# Side-chain substitutions in a minibinder against a Comamonas ribonuclease HI family protein

An exposed β-strand beside a helix poses a mixed chemical problem for a binder. The strand edge offers backbone hydrogen bonds that demand precise geometry, while the adjoining surface places leucines, which favor burial, among charged side chains that are costly to strip of water. A site of this kind on a ribonuclease HI family protein from Comamonas was examined with a series of variants of a 64-residue minibinder. All structures and binding outcomes were computational predictions, and none was measured.

Target sequence: MAFFMPPPRPVPSHHCCIHIDGSALPNPGPMSLGVLLQLPDGSRHALSQDLHRSGCNNEAELRALMAALQLARDLGARNLTVRTDSQVLLEQLGPPTARPTRPIARLSQLFEAARAQMQDFDELDLQWVPRHRNTEADALARTAHARAMPRP

Starting binder sequence: MFAELEFTPEERRRFRRDPERTRAELRARLLRLVREGGSVPAVIRFLERFYGEFSGGRLTRLDR

Folding the sequences together gives this model.
């Protein structure tokens, strides 16, 4: 009997569904982020943001989460499903596992701030998705990088 | 409605001392004012303006 990989958990109809991506280009280097947010009423909002700071991909991913949480809060959302292709975000911020997670010391204060933001919501489900299911958020981050670069 | 988006003299003094914190506090105050007096579309228009002017980003509503 072939073992079928289960699909991602469905998004409850009362949840805001959010896709995030953050990147440094080059890595390390200037950081940008993309957020695609869909409210329960079906309306969609796209954020493309140059962070005006340099860092690594992991910091950019974490700042993308933090920007998404702020946008959701500003739009009045209380119940979130957040999707990331960053295994680091899921490992550091997702449900506890039997195996302890190694902290990332240089980002520990930023992770603490993100955890505090996450506690502001009534429900928050952080999910991992493969990169090919996160292409819209990736494109928003790339567009922000392009805006920040000088023209030839 | 958007006349309240200007910095007050006190906010200008705080902005000089701590720009990032003051920007966040202004954002929160103005969002509360828009929510109390406006509709969801007004909140969205405020956020689009705020991101364009104060946060180095671009917030866009996607159609259909």

In the starting model, binder Arg58, Thr60 and Leu62 paired through their backbones with target Ser48, Ala46 and Arg44, respectively. Binder helices 2 and 3 met the target helix carrying Gln70, Asp74 and Leu75. Each trial was made from the running best, initially the starting design, and compared with it.

## Helix 2 and the paired strand

Trial 1 changed binder Glu20 to Leu, and the variant was predicted to bind more weakly than the running best. Glu20 lay in helix 2 and had no persistent contact with the target, and the variant could not be placed reliably, so the contacts did not explain the loss. The substitution was dropped.

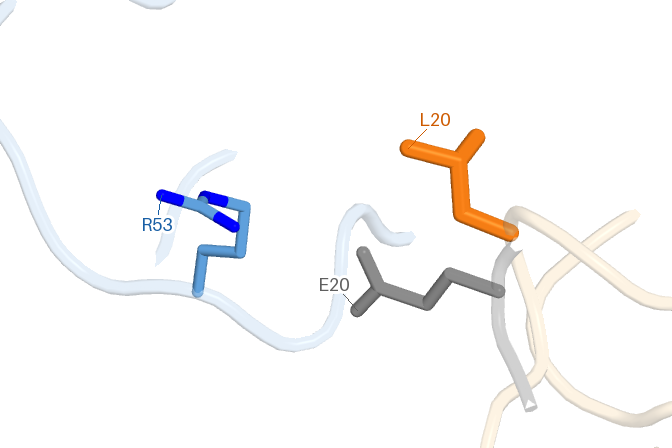
Binder Glu20 to Leu is shown with target Arg53, with the old side chain in gray, the new one in orange and the target residue in blue. Dashes in these pictures mark polar contacts in a single prediction; the discussion ignores those that don't recur across predictions.

In trial 2, the predicted result of binder Thr60 to Leu was, in a word, worse. Thr60 had paired with target Ala46 from within the binder strand, and the variant gave no dependable binding geometry. Leucine can make the same backbone hydrogen bond, so the cost was probably indirect, perhaps from putting a larger, nonpolar side chain at this position. Threonine was retained.

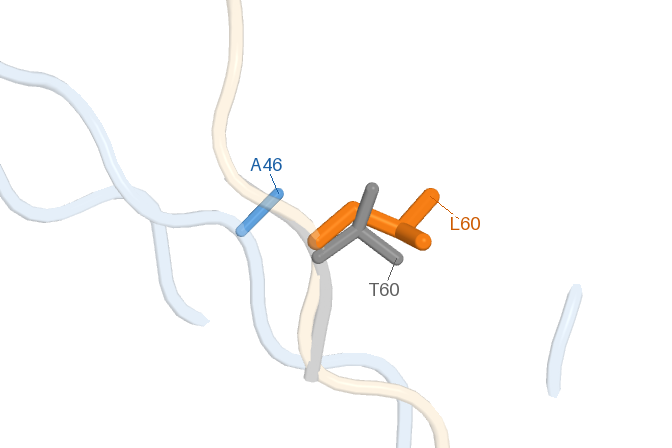
Binder Thr60 to Leu is shown with target Ala46.

Trial 3, binder Leu59 to Phe, showed no appreciable departure from the running best in predicted affinity. Leu59 had rested against target Leu47 and Leu71, bridging the target's strand and helix. Phenylalanine kept these hydrophobic contacts and also reached target His45, but the extra reach brought no evident benefit, and leucine stayed.

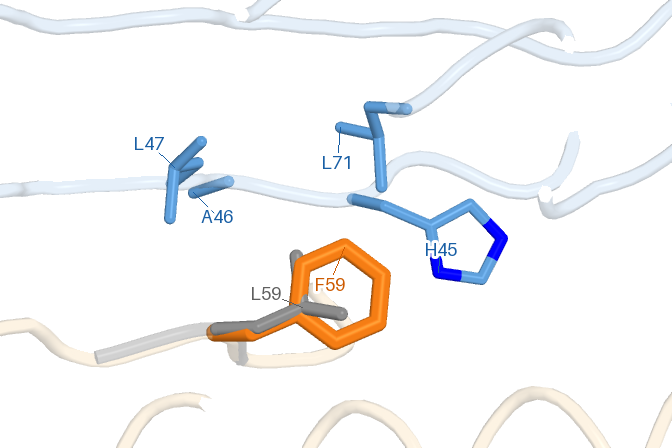
Binder Leu59 to Phe is shown among target His45, Ala46, Leu47 and Leu71.

## The C-terminal loop and the helices

Trial 4 combined binder Arg35 to Asn with Leu62 to Asp, which left the modelled hold on the target far looser. Arg35, in helix 2, had no regular partner on the target. Leu62, just past the strand, had lain against target Arg44 and Ala46 in addition to making its backbone bond. The variant's placement was uncertain. Loss of nonpolar packing at position 62 was a plausible cause, but this trial could not separate the substitutions, and neither was kept.

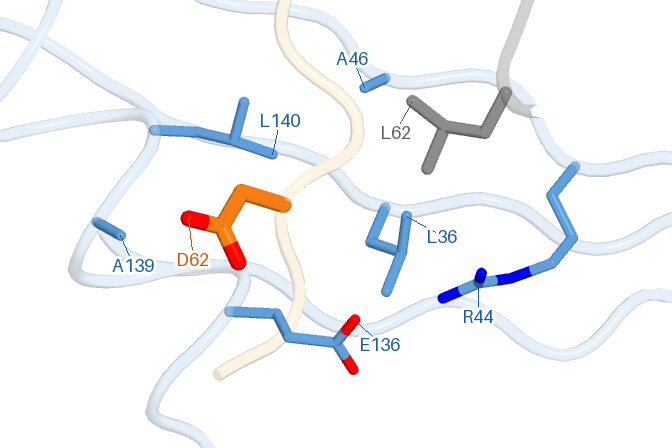
Binder Leu62 to Asp, laid onto the earlier design's pose, is shown with target Leu36, Arg44, Ala46, Glu136, Ala139 and Leu140.

In trial 5, binder Arg35 to Leu together with Leu47 to His was a large loss for predicted binding. Unlike Arg35, binder Leu47 had met the target directly, leaning from helix 3 onto Asp74 and Leu75. No reliable complex emerged for the variant. A polar imidazole may have suited the surface at target Leu75 poorly, although the change at position 35 could also have contributed. Both were discarded.

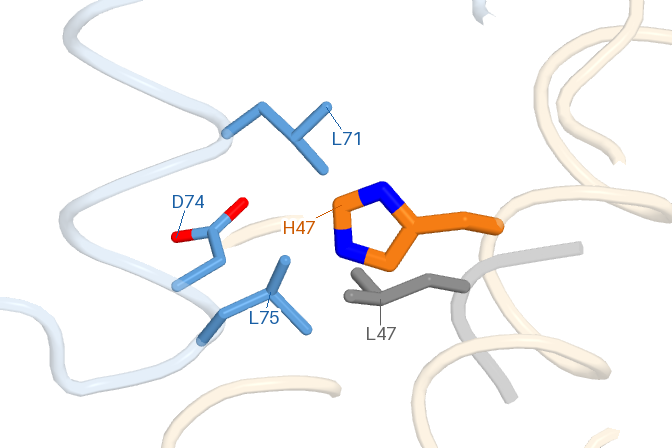
Binder Leu47 to His is shown with target Leu71, Asp74 and Leu75.

Following Leu62 to Phe in trial 6, the binder was predicted to bind more weakly. Its position on the target was too uncertain to show whether the packing against target Arg44 and Ala46 survived. Since phenylalanine is also nonpolar, the result suggested that size or shape mattered here as well as hydrophobicity.

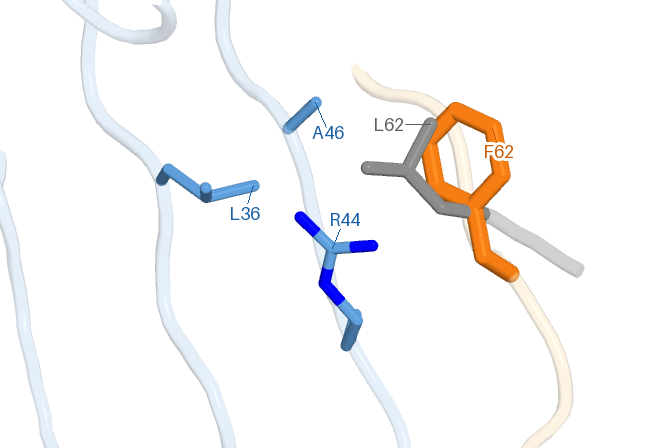
Binder Leu62 to Phe is shown with target Leu36, Arg44 and Ala46.

In the binder Leu62 to Tyr variant of trial 7, computed binding was weaker than in the running best. Again, no trustworthy arrangement replaced leucine's contacts with target Arg44 and Ala46. The hydroxyl did not rescue the aromatic ring, consistent with a preference for a smaller, aliphatic side chain, and Leu62 remained.

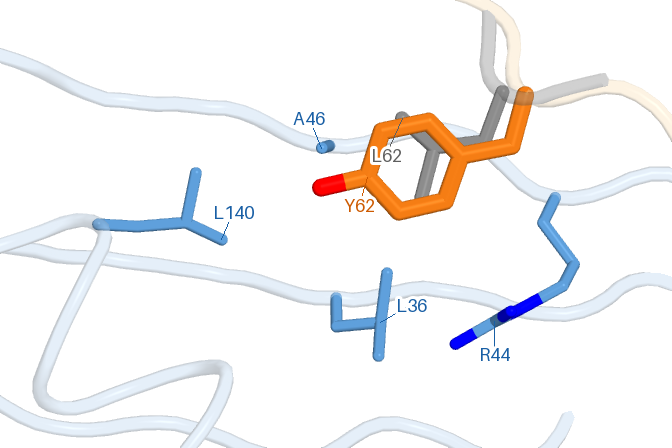
Binder Leu62 to Tyr is shown with target Leu36, Arg44, Ala46 and Leu140.

## Helix 2 and the loop that follows it

The prediction for trial 8, binder Arg27 to Asn, was much worse. From helix 2, Arg27 had lain along target Gln70 and formed a salt bridge with target Asp74. Asparagine is neutral and much shorter, so it could not supply that charge pairing and probably lacked the reach for the packing. This remained an inference because the variant had no well-defined bound position. Arginine was kept.

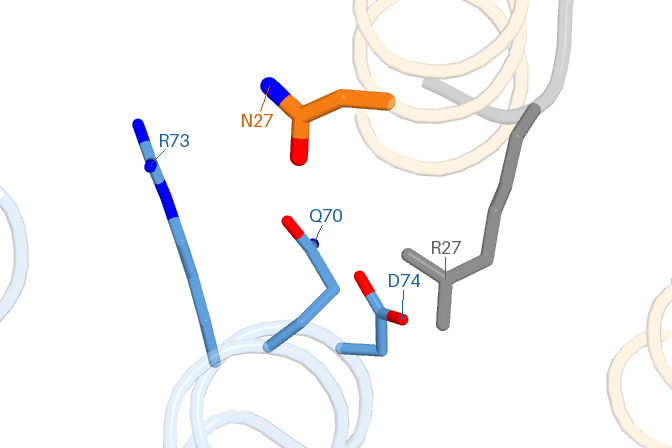
Binder Arg27 to Asn, laid onto the earlier design's pose, is shown with target Gln70, Arg73 and Asp74.

Trial 9, binder Leu31 to Arg, gave an improvement over the running best in predicted affinity. Leu31, one helical turn from Arg27, had only grazed target Asp74, and the arginine made no consistent target contact in this model. Extra positive charge near the aspartate may have helped, but the contacts did not establish a cause. This variant became the running best.

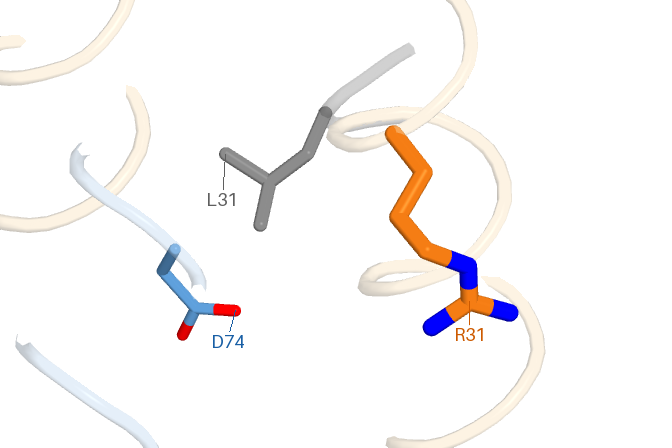
Binder Leu31 to Arg is shown with target Asp74.

In trial 10, binder Ser39 to Pro left the predicted hold on the target about as it was. Neither residue engaged the target steadily from this loop between helices 2 and 3. Elsewhere, binder Arg31 came near the similarly charged target Arg73, with no apparent net cost. The running best was unchanged.

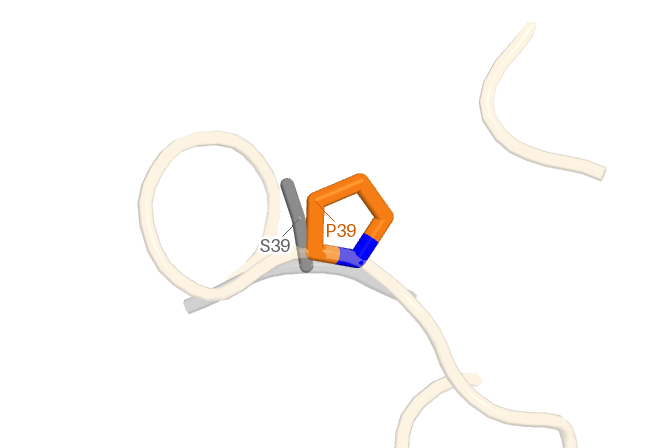
Binder Ser39 to Pro is shown with no target residue close enough to be drawn.

## Helix 3 and its flanking loops

Binder Ser55 to Phe, in trial 11, was a loss for predicted binding. This helix 3 position kept its backbone hydrogen bond to target Gln49, but the ring found no packing partner on the target. Binder Arg27 gained packing against target Asp74, while binder Tyr51 gained contact with target Leu71 and a hydrogen bond to Asp74. These additions did not account for the decline, and the substitution was dropped.

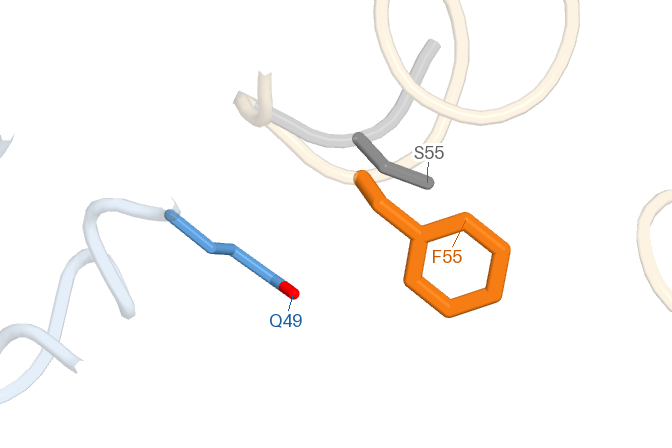
Binder Ser55 to Phe is shown with target Gln49.

Following Ser55 to Gln and Thr60 to Asp in trial 12, the binder was expected to bind about as strongly as before. The backbone hydrogen bonds to target Gln49 and Ala46 both persisted. Binder Tyr51 gained packing against target Leu71, and binder Arg58 no longer sat close to the positive charge of target Arg147. Taken with trials 2 and 11, this suggested that both positions tolerated polar residues better than bulky nonpolar ones, although opposing effects could have cancelled. The pair was not carried forward.

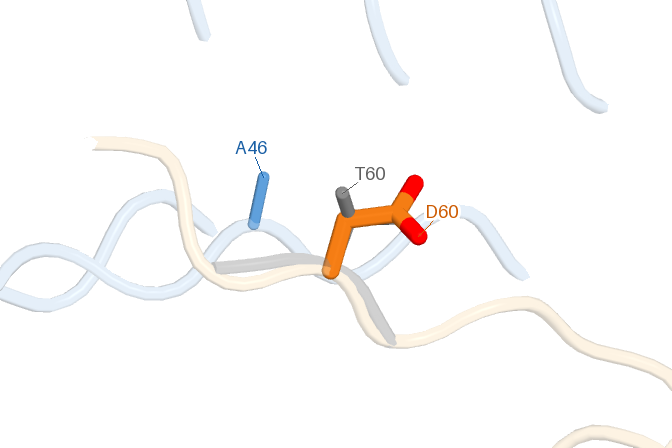
Binder Thr60 to Asp is shown with target Ala46.

In the trial 13 variant, carrying binder Leu47 to Ile and Gly57 to Ala, predicted binding was stronger than in the running best. Isoleucine only brushed target Asp74 and Leu75, where leucine had packed. In the loop before the strand, Gly57 had skimmed target Ser48, Gln49 and Arg147, whereas alanine settled against Gln49. Binder Tyr51 gained packing with target Leu71 and a hydrogen bond to target Asp74, binder Arg31 approached target Arg73, and binder Gly56 lost its backbone bond to target Asp50.

Alanine's methyl group may have added contact while restraining the loop, and isoleucine may have let helix 3 sit differently. Neither substitution was tested alone, and the same Tyr51 contacts had accompanied a decline in trial 11, so no single change could take the credit. Both substitutions joined Arg31 in the running best.

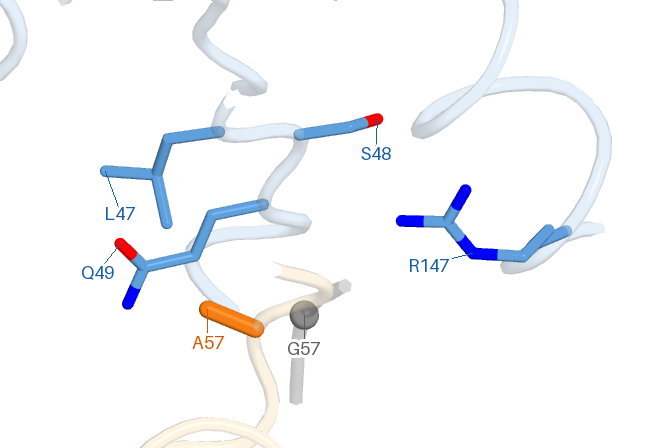
Binder Gly57 to Ala is shown with target Leu47, Ser48, Gln49 and Arg147.

Trial 14 applied binder Ser39 to Pro to this new background, and the predicted result was better. Serine had made glancing contact with target Asp41, and proline made equally light contact with target Leu75, too little to explain the gain. Proline restricts the backbone and may have favored a loop shape that was useful only alongside Ile47 and Ala57, which would fit its neutral result in trial 10. Pro39 was carried forward.

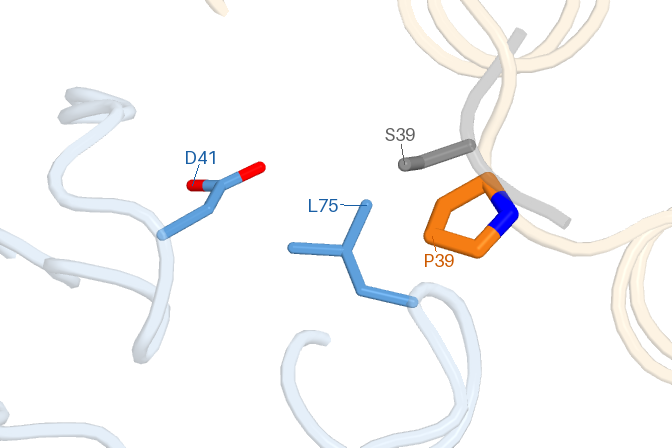
Binder Ser39 to Pro is shown with target Asp41 and Leu75.

## The strand region and the helical face

Trial 15, binder Leu62 to Asp alone, gave a decline from the running best in predicted affinity. Aspartate kept the backbone bond and packing with target Arg44 and added a salt bridge to it. However, it lost contact with target Ala46 and brought its negative charge near target Glu136. The new ion pair apparently did not repay the lost nonpolar packing and the likely repulsion, and leucine was retained.

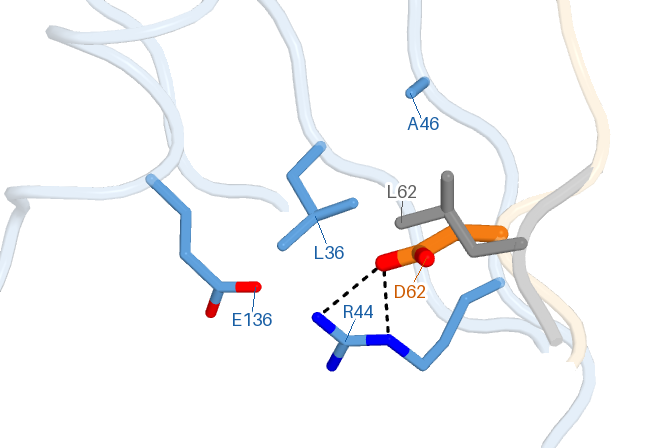
Binder Leu62 to Asp is shown with target Leu36, Arg44, Ala46 and Glu136.

In trial 16, binder Leu59 to Phe left the computed hold on the target far looser. As in trial 3, the ring contacted target His45 in addition to Leu47 and Leu71. This time binder Ile47 pressed onto target Asp74 and Leu75, while binder Arg31 and Tyr51 lost their packing against target Arg73 and Asp74, respectively. The larger side chain may have disturbed a helical fit that the starting design did not have, which would explain why it had been tolerated there. It was not kept.

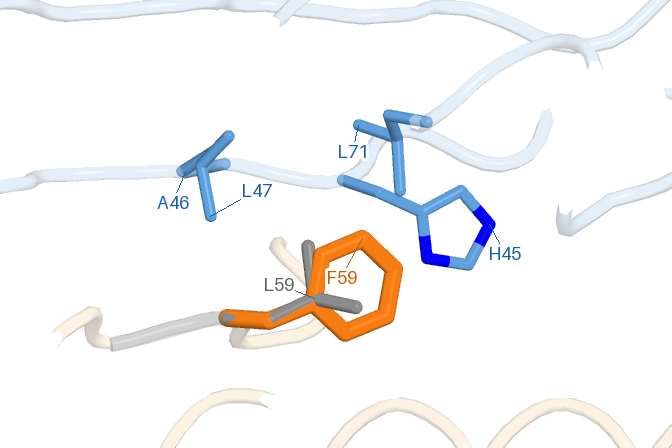
Binder Leu59 to Phe is shown with target His45, Ala46, Leu47 and Leu71.

In trial 17, binder Leu30 to Asn together with Tyr51 to Phe was a large loss for modelled binding. Leu30, in helix 2, had rested on target Asp74. Tyr51 had packed against target Leu47, Leu71 and Asp74 and hydrogen-bonded to the aspartate. The variant could not be positioned with confidence. Phenylalanine lacks tyrosine's hydroxyl, and asparagine replaces a nonpolar surface with an amide, so either or both could have been responsible. Neither was adopted.

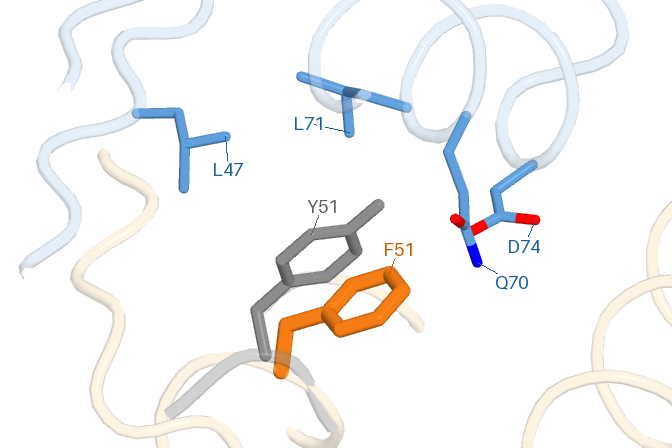
Binder Tyr51 to Phe is shown with target Leu47, Gln70, Leu71 and Asp74.

Following Leu62 to Phe in trial 18, the binder was predicted to bind more weakly. The ring preserved the backbone bond to target Arg44 and the packing against Arg44 and Ala46, and it also reached target Leu36. The contacts therefore showed no obvious defect, but the result agreed with trials 6 and 7 in suggesting that an aromatic ring fitted less well than leucine, which stayed.

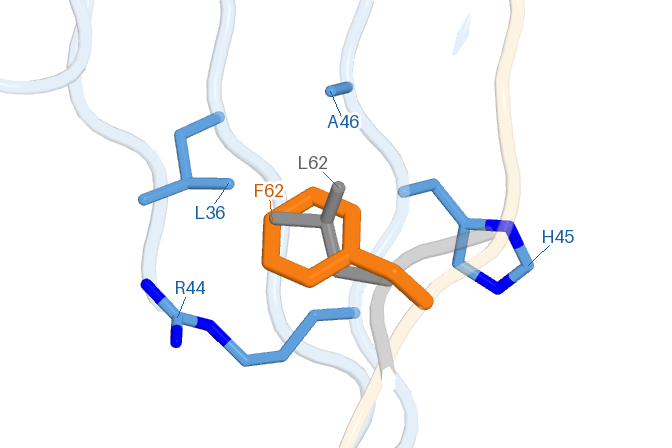
Binder Leu62 to Phe is shown with target Leu36, Arg44, His45 and Ala46.

In the binder Ala42 to Glu variant of trial 19, predicted binding was stronger than in the running best. Neither residue made lasting contact with the target from this helix 3 position, so the contacts left the gain unexplained. An effect on helix stability or overall charge was possible. Glu42 was kept.

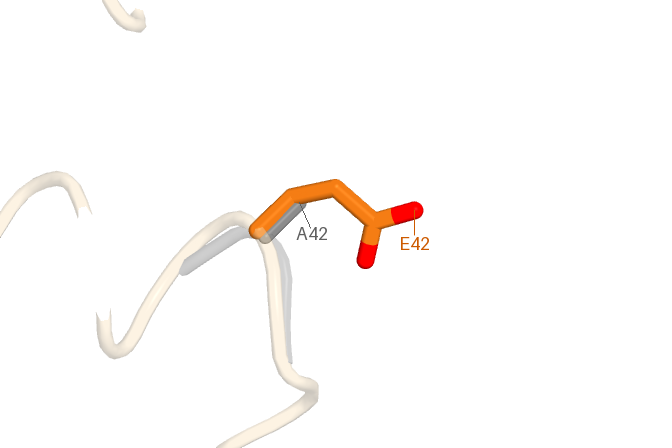
Binder Ala42 to Glu is shown with no target residue near enough to be drawn.

## The interface as a whole

The best design overall was the trial 19 variant, which carried Leu31 to Arg, Ser39 to Pro, Ala42 to Glu, Leu47 to Ile and Gly57 to Ala. Its predicted binding was far better than that of the starting design, and its interface was modelled with confidence.

Final binder sequence: MFAELEFTPEERRRFRRDPERTRAELRARLRRLVREGGPVPEVIRFIERFYGEFSGARLTRLDR

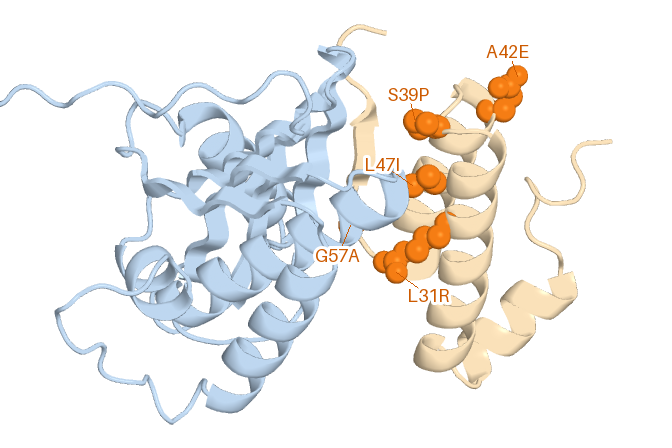
The whole final complex is shown with the target in pale blue, the binder in pale orange and the side chains that differ from the start as orange spheres.

Along the target strand, the predictions favored backbone pairing from binder positions 58, 60 and 62 to target Ser48, Ala46 and Arg44, with binder Ile44 and Arg61 against target His45. Leucine suited binder position 59, over target Leu47 and Leu71, and position 62, where it outperformed every replacement tried. Polar side chains appeared preferable at binder positions 55 and 60.

At the target helix, the favored arrangement surrounded Asp74 with binder residues: long, positive side chains at 27 and 31, leucine at 30, and a tyrosine at 51 that combined a hydrogen bond with hydrophobic packing. In the final model both arginines formed salt bridges with Asp74, although Arg31 also lay near target Arg73. Binder Ile47 and Ala57 were favored as a pair, and Pro39 and Glu42 helped with little or no direct contact.

The predictions argued against replacing binder Arg27 with a short neutral residue, placing aspartate or an aromatic ring at 62, or putting bulky nonpolar residues at 20, 55 or 60. They also disfavored phenylalanine at 59 once the surrounding helices and loops had been altered, leaving leucine the preferred side chain between the target's strand and helix.